The binder covers a mixed surface on a GNAT family N-acetyltransferase from Bacteroidota: a helical face bearing nonpolar and charged side chains, a stretch of strands rich in small residues, and an aspartate-rich turn beside a tryptophan. All structures and outcomes here are computed rather than measured, with each effect resting on how a predicted interface is rated.

Target sequence: MILLPIHQTLSENTQFLNHPDCEPGLSMTIEFFNKIGYHPPWIGYYAQLDGNLVGGCAFKGKPKNGRVEIAYGTFPQYQHQGVGAEMCNQLVQLALETDPTVTVTARTLPEESYSTRILKKNGFVHLGTIWDDDDGDVWEWEYIRSK

Starting minibinder, 94 residues: MSEEKKEVYERLEKLKGFFAGQGLRLYMQILFILRFFDSVDIEQAKKLVELMKKYKENPSKELKRQIFKLLNEIAKGIAEKKPNASEFSAFILN

The predicted pose of the binder on its target:
């Protein structure tokens, strides 16, 4: 699997512009980073597997207070094939390679799902339900490094 | 799209400006709903307008929670009708 960076402006992302699974996610991701700041490698990526785009993943900005949040989503035709788990693992590895001191976190809706199974499989621990003024009610998760 | 549904769309478009200051993820969820509005159930869209108007008039955590819950339900409905609408965006919850 190869992570292809999503660049800061739409015109810099020509390889994605006509891909049927990238819009409106590409435009909305660009807008998101324009609001929170664009700081590679703490950005969004499309995942490529065997020459095909299979999904997307991102850091939700650069680390804050030693913590960095991840997101991932698998395109419908590649779901239930381990793609989401692989994207999650690659983001964790990229985070720790970039800054070994960060705590990698994730958030889900407060219900069991494929996303919660992916997090558990990738060594994330469920920290409980919180209210966040930007996300609403969420389950918070934290990556626990193997010793 | 029906004339009633177009009218609800326009009301949501007018209300979204207030929500640009109420949280980035919340605002971007509203933008997402508007981009796939043809796939949104009209009764859910009317309820969303009602909750957004009430919140604008008297903001509260409880109203915001109801808006988030409804947005999540609408997003699930969109994904059922248009599987490509479940595409990745960096603002999503997992």
């Amino acid at each position: 699997m190869i992570l292809l960076p999503i660049h800061q402006t739409l015109s810099e992302n020509t390889q994605f512009l006509n891909h049927p699974d990238c819009e409106p996610g590409l435009s909305m991701t660009i807008e998101f980073f324009n609001k929170i700041g664009y700081h590679p490698p703490w950005i969004g990526y499309y995942a490529q597997l065997d020459g095909n785009l299979v999904g997307g993943c991102a850091f939700k900005g650069k680390p804050k207070n030693g913590r960095v949040e991840i997101a991932y989503g698998t395109f419908p035709q590649y779901q239930h094939q381990g793609v989401g788990a692989e994207m999650c693992n690659q983001l964790v590895q990229l985070a720790l390679e970039t800054d070994p001191t960060v705590t990698v976190t994730a958030r889900t809706l407060p219900e069991e799902s494929y996303s919660t199974r992916i997090l558990k499989k990738n060594g994330f621990v469920h920290l409980g339900t919180i209210w966040d003024d930007d996300d609403g009610d969420v389950w918070e998760w934290e990556y626990i490094r193997s010793k | 799209m029906s004339e009633e549904k177009k009218e609800v769309y326009e009301r949501l478009e007018k209300l979204k400006g207030f929500f640009a200051g109420q949280g980035l993820r919340l605002y971007m969820q509203i933008l997402f709903i508007l981009r796939f509005f043809d796939s949104v159930d009209i009764e859910q869209a009317k309820k969303l307008v009602e909750l957004m108007k009430k919140y604008k008039e008297n903001p509260s955590k409880e109203l915001k929670r109801q808006i988030f819950k409804l947005l999540n339900e609408i997003a699930k409905g969109i994904a059922e009708k248009k599987p490509n609408a479940s595409e990745f965006s960096a603002f999503i919850l997992n």

The binder meets this surface through helices 2, 4 and 5 and a short C-terminal tail. Each design is made from the best design so far and compared with it.

## Design 1: L24I+N84H

L24I+N84H is predicted to strengthen binding. In helix 2, Ile24 keeps leucine's contacts with target Phe32 and Lys35 and also reaches Ile36, suggesting that its shape suits this patch. The backbones of binder residues 24 and 26 gain hydrogen bonds to target Asp134. His84 in helix 5, like the asparagine before it, only grazes the target. Both edits carry forward, their separate effects unknown.

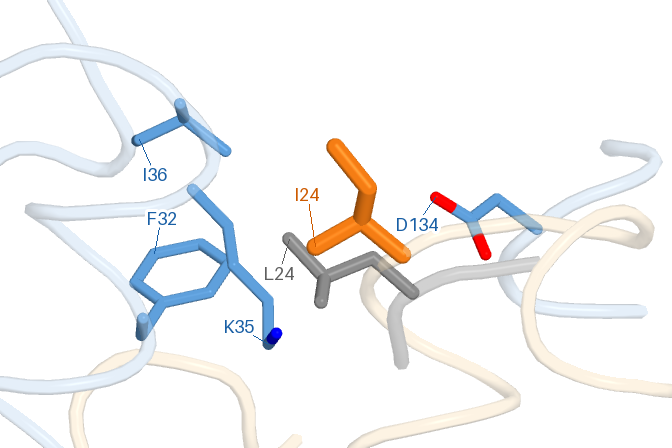
L24I with target Phe32, Lys35, Ile36 and Asp134, showing the old side chain in gray, the new in orange and the target residues in blue. These views use one predicted model apiece and draw its polar contacts as dashes; some don't hold up in repeat predictions, and the text doesn't count them.

## Design 2: R25K+E87D+F91V+I92V

With R25K+E87D+F91V+I92V, predicted affinity is far lower, and no reliable binding mode emerges. Binder Arg25 normally forms salt bridges with target Glu69 and Asp135, which lysine may struggle to span. Valine also offers less surface than binder Phe91 does against target Met28 and Phe32.

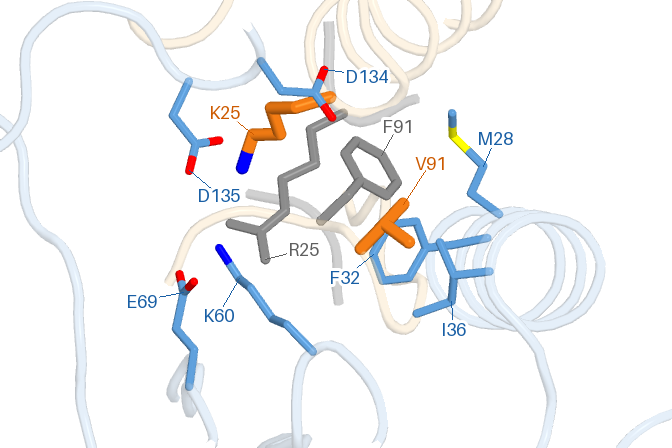
R25K and F91V overlaid on the earlier pose, with target Met28, Phe32, Glu69 and Asp135.

## Design 3: R25W+S86D+F88T+A90V

R25W+S86D+F88T+A90V underperforms badly in silico, leaving the binder's placement uncertain. Tryptophan cannot replace the salt bridges of binder Arg25, and threonine is much smaller than binder Phe88, which lies in a strand pocket formed by target Gly56 to Ala58 and Ala71 to Gly73. Either loss could matter.

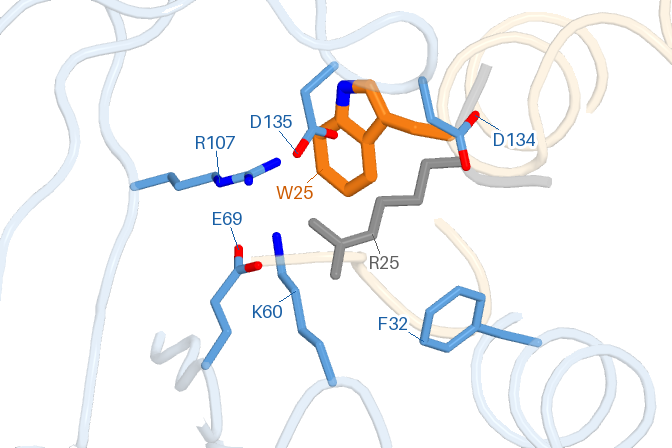
R25W overlaid on the earlier pose, with target Lys60, Glu69, Arg107 and Asp135.

## Design 4: F68H+F88Y+S89L+N94W

F68H+F88Y+S89L+N94W is expected to hurt greatly. No dependable complex is predicted, so only the old contacts offer clues. Binder Phe68 covers target Trp131 and the acidic turn, while binder Asn94 hydrogen-bonds to the backbone of target Ile70, Tyr72 and Arg107. A bulky tryptophan probably cannot reproduce that network.

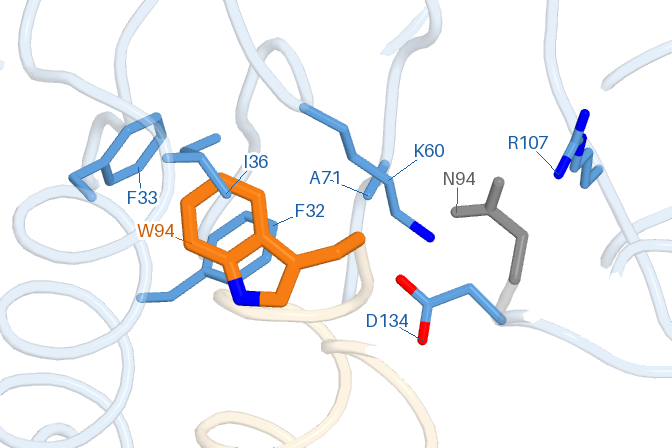
N94W overlaid on the earlier pose, with target Phe32, Lys60, Ala71 and Arg107.

## Design 5: R35K+A90G+F91L

Predicted affinity is much lower for R35K+A90G+F91L. Binder residue 35 still touches target Pro24, but helix 5 changes its footing. Gly90 loses alanine's contacts with target Thr29, Phe32 and Phe33, and binder residue 91 moves from target Met28 and Phe32 to Cys57. Lost packing and the flexibility of glycine are plausible causes.

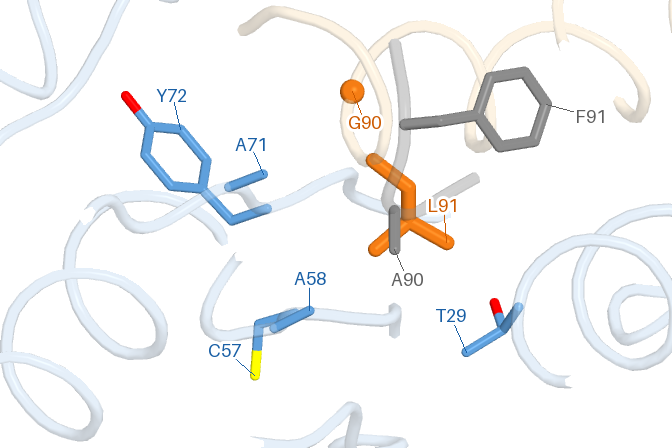
A90G and F91L, with the old binder overlaid on the new pose beside target Thr29, Cys57, Ala71 and Tyr72.

## Design 6: A20E+L31K

A20E+L31K leaves predicted affinity about the same. Two binder positions with little previous contact gain salt bridges, Glu20 to target Lys35 and Lys31 to target Glu31. Exposed charge pairs often do little more than repay the cost of shedding water, which may apply here. Neither edit is kept.

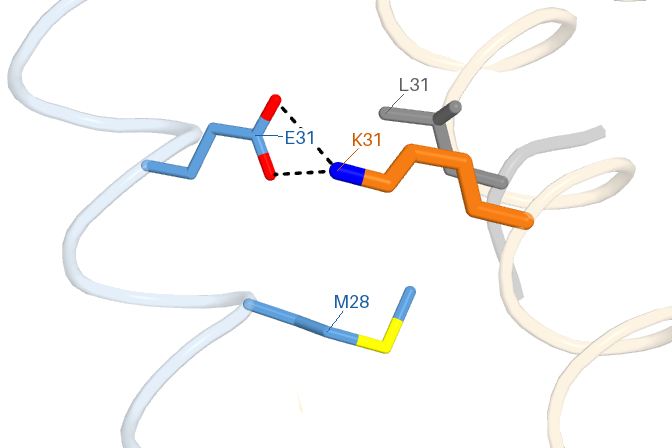
L31K with target Met28 and Glu31.

## Design 7: R35K+H84N+F88I

R35K+H84N+F88I outperforms Design 1 in silico and becomes the best design so far. Whereas binder Phe88 occupies the strand pocket, Ile88 rests on target Pro24, Gly25 and Met28, a helical patch that may suit a compact aliphatic group. Binder Tyr27 gains a hydrogen bond to target Glu31, and binder Leu31 settles against target Met28. Contacts at the other two edited positions change little, but no edit is tested alone.

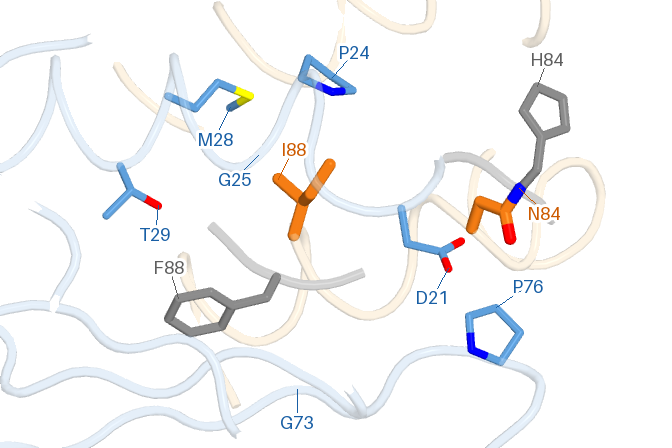
F88I and H84N with target Asp21, Pro24, Gly25, Met28 and Pro76.

## Design 8: A85S+F91M

A85S+F91M is predicted to weaken binding sharply, and the binder cannot be placed reliably. The ring of binder Phe91, which contacts target Thr29, Phe32 and Ala58, gives way to a flexible chain. Binder Ala85 has no stable contact, although serine is less favorable in a helix. The contacts do not reveal which edit is responsible.

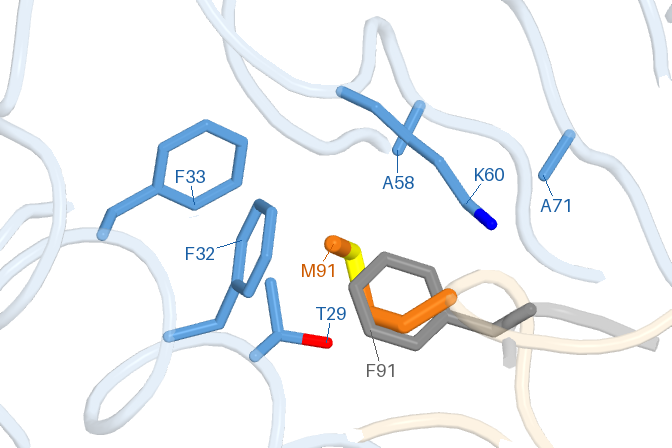
F91M with target Thr29, Phe32, Ala58 and Lys60.

## Design 9: L31K+N84H

For L31K+N84H, predicted affinity is lower. Binder Lys31 trades packing against target Met28 for a salt bridge with Glu31, and binder His84 hydrogen-bonds to target Asp21. Meanwhile, binder Tyr27 and Ser86 lose their hydrogen bonds to target Glu31 and Gln79, respectively. The new polar contacts seem to come at the expense of existing ones.

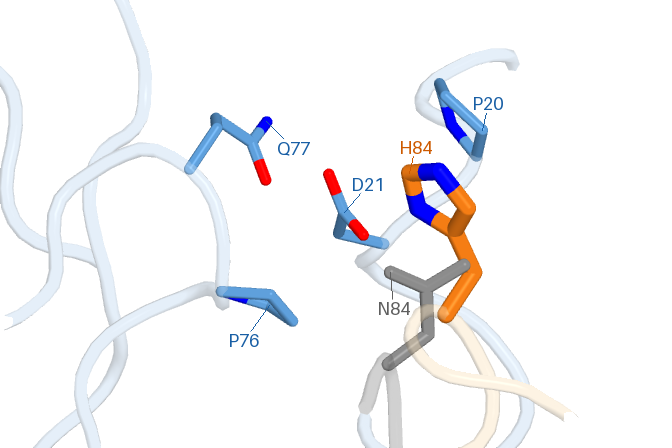
N84H with target Pro20, Asp21, Pro76 and Gln77.

## Design 10: E87S+I88F+F91D+I92Y

E87S+I88F+F91D+I92Y is expected to hurt severely and yields no trustworthy complex. All four edits fall in helix 5. F91D is a natural suspect, because it puts a charge where a ring meets nonpolar target Phe32 and Ala58, and burying an unpaired carboxylate is costly.

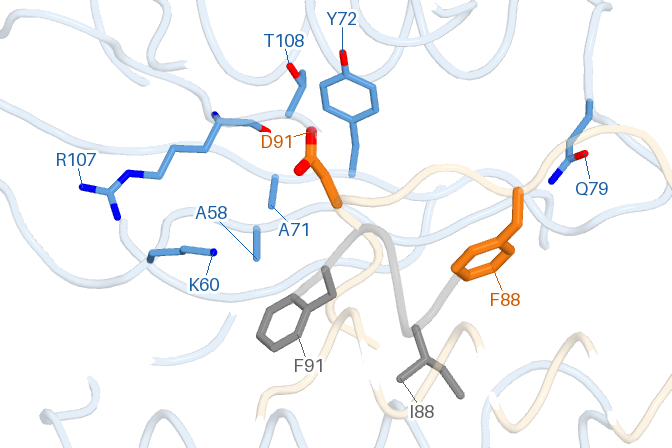
F91D and I88F with target Ala58, Lys60, Ala71 and Tyr72.

## Design 11: Y27F+N84D

In silico, Y27F+N84D underperforms by a wide margin. Without its hydroxyl, binder residue 27 still touches target Lys35 but loses both its hydrogen bond and its packing with target Glu31. Binder Asp84 gives up asparagine's faint contacts, perhaps repelled by target Asp21. Both edits may contribute.

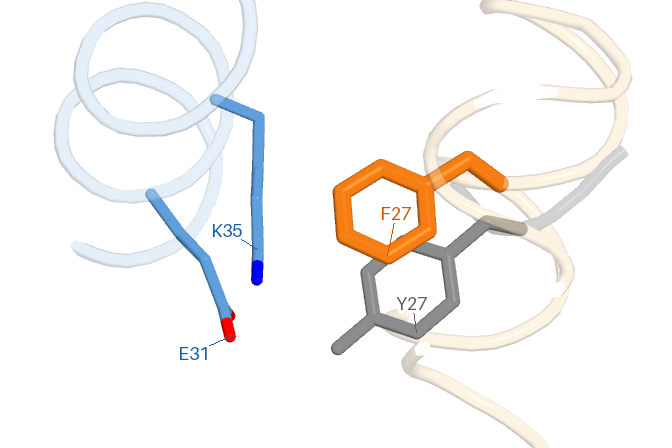
Y27F with target Glu31 and Lys35.

## Design 12: F36I+K61D+N72R+I88V

F36I+K61D+N72R+I88V is predicted to weaken binding greatly. The smaller binder side chains cover less of the helical face: Ile36 only brushes target Pro24, and Val88 no longer reaches target Gly25. Binder residues 61 and 72 keep their partners, but the links from binder Tyr27 to target Glu31 and from binder Lys76 to target Glu111 disappear. Several modest losses may add up.

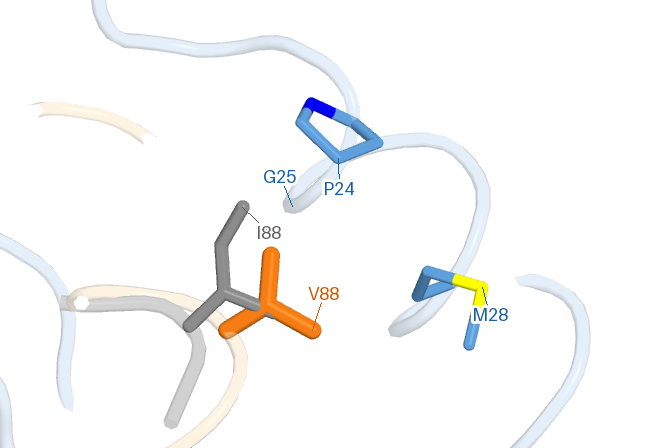
I88V with target Pro24, Gly25 and Met28.

## Design 13: G21P+Q66E+I88Y+I92L

G21P+Q66E+I88Y+I92L gives lower predicted affinity. Binder Tyr88 leaves the helical face for the strand pocket, as if aromatic rings at this position prefer that site, and binder Tyr27 loses target Glu31. Binder residue 92 keeps its backbone hydrogen bond to target Lys60. Binder Pro21 and Glu66 make no lasting contact, though proline could disturb helix 1.

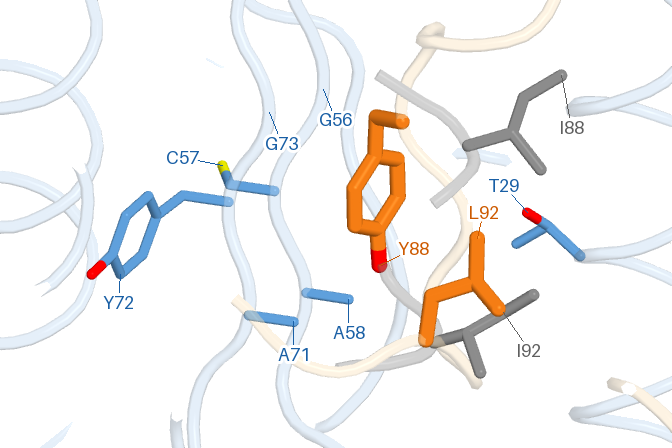
I88Y and I92L with target Gly56, Cys57, Ala58, Ala71, Tyr72 and Gly73.

## Design 14: K46R+N84H+F91M+I92L

K46R+N84H+F91M+I92L is expected to help, replacing Design 7 as the best design so far. Binder Met91 leaves target Thr29 and Phe32 and extends into the strand pocket, against Gly56, Cys57, Ala58, Ala71 and Tyr72. With binder Ile88 on the helical face, both patches are covered, which may explain the gain. Contacts at the other edited positions are unchanged. Since F91M also appears in the poorly rated Design 8, its value seems to depend on the accompanying edits.

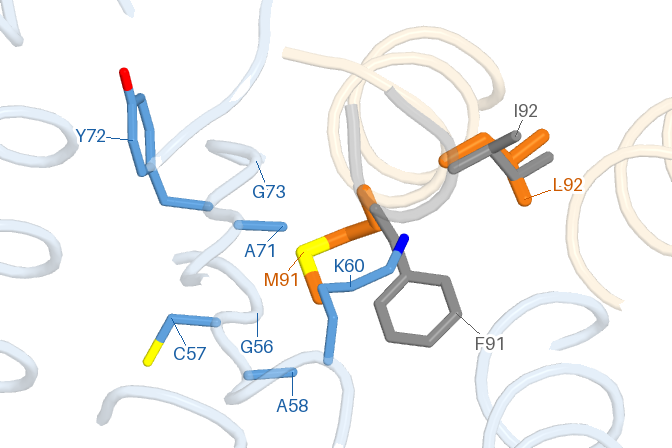
F91M and I92L with target Gly56, Cys57, Ala58, Lys60, Ala71 and Tyr72.

## Design 15: R25G+K76W+P83Q+N94F

Predicted affinity is far lower with R25G+K76W+P83Q+N94F, and the bound arrangement is unresolved. The edits remove the salt bridges of binder Arg25 and Lys76, along with the Asn94 amide that bonds to the target's backbone. Neither glycine nor these aromatic side chains can supply the same chemistry, which likely contributes.

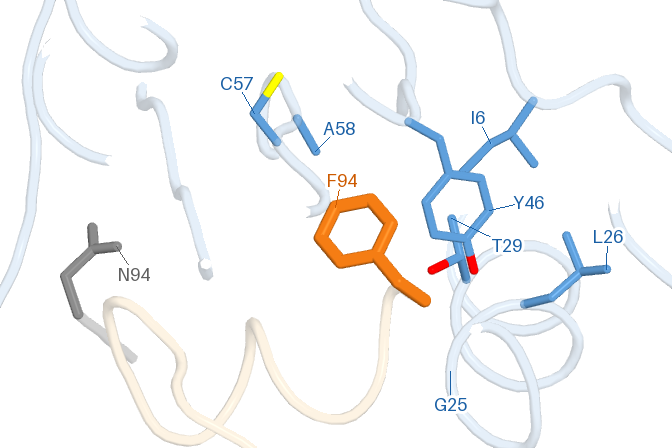
N94F overlaid on the earlier pose, with target Leu26, Thr29, Tyr46 and Cys57.

## Design 16: F32R+F68T+P83R+L93Q

F32R+F68T+P83R+L93Q underperforms heavily in silico, with no credible placement. Each edit makes a packing residue polar: binder Phe32 lies against target Met28, Phe68 against target Trp131, Pro83 against target Pro76, and Leu93 against target Leu109 and Val138. Lost hydrophobic contact is the likely shared cause.

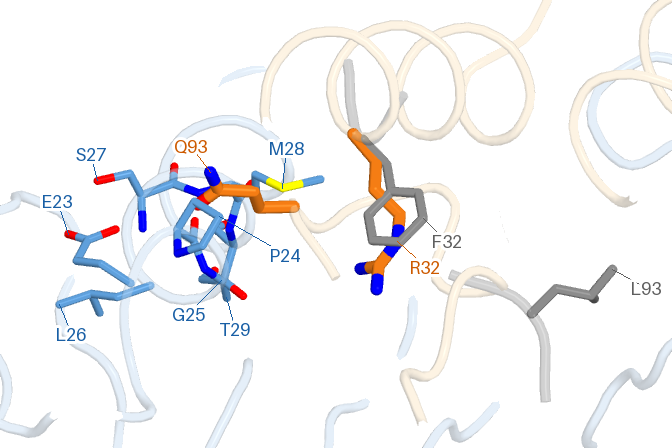
L93Q and F32R overlaid on the earlier pose, with target Pro24, Gly25, Met28 and Thr29.

## Design 17: Y27K+K61R+R65I+E87D

Y27K+K61R+R65I+E87D is predicted to weaken binding drastically, and the modelled complex is unreliable. The binder loses the Tyr27 ring beside target Glu31 and Lys35, as well as the Arg65 charge that pairs with target Asp137. Binder Asp87 may also be too short to match glutamate's contacts with target Gly73 to Phe75.

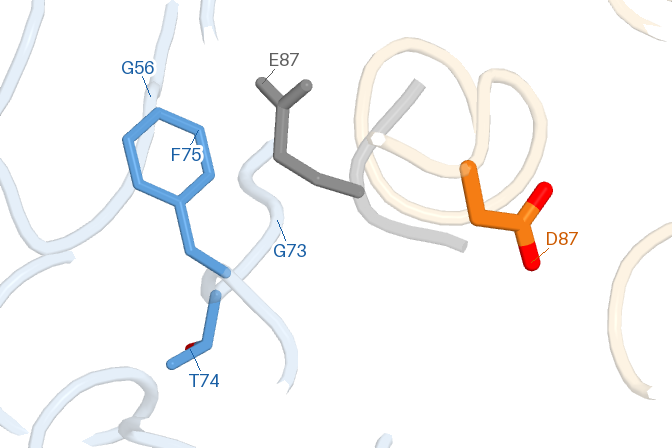
E87D with target Gly56, Gly73, Thr74 and Phe75.

## The final design

Design 14 is the best overall, with a confidently modelled interface and far higher predicted affinity than the start. Its net edits are L24I+R35K+K46R+N84H+F88I+F91M+I92L.

Final sequence: MSEEKKEVYERLEKLKGFFAGQGIRLYMQILFILKFFDSVDIEQARKLVELMKKYKENPSKELKRQIFKLLNEIAKGIAEKKPHASEISAMLLN

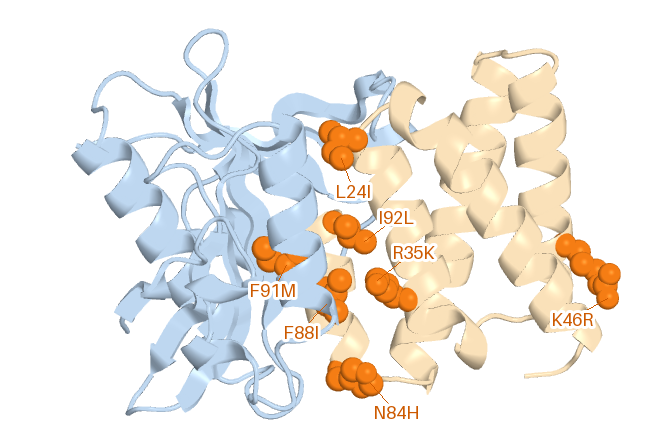
The final complex, with the target in pale blue, the binder in pale orange and side chains that differ from the start as orange spheres.

## What this target wants from a binder

The predictions favor nonpolar coverage of both the helical face and the strand pocket. On the binder, that means a branched aliphatic residue at 88, a long flexible one at 91, and hydrophobic side chains at 24, 28, 32 and 36 along helix 2. Binder Phe68 supplies a ring for target Trp131 and the acidic turn, while binder Leu93 covers target Leu109 and Val138.

The favored polar residues have specific partners. Binder Arg25 pairs with target Glu69 and Asp135, Arg65 with target Asp137, and Lys76 with target Glu111. Binder Tyr27 offers a hydroxyl to target Glu31, and binder Asn94 offers a small amide to the target's backbone.

The predictions disfavor designs that shrink the packing residues at binder positions 36 and 90, put valine or aspartate at 91, make the hydrophobic contacts polar, replace Arg25 or put an aromatic ring at 94. Extra salt bridges at the rim bring no predicted gain. Because every design combines edits, these preferences are inferences about positions acting together.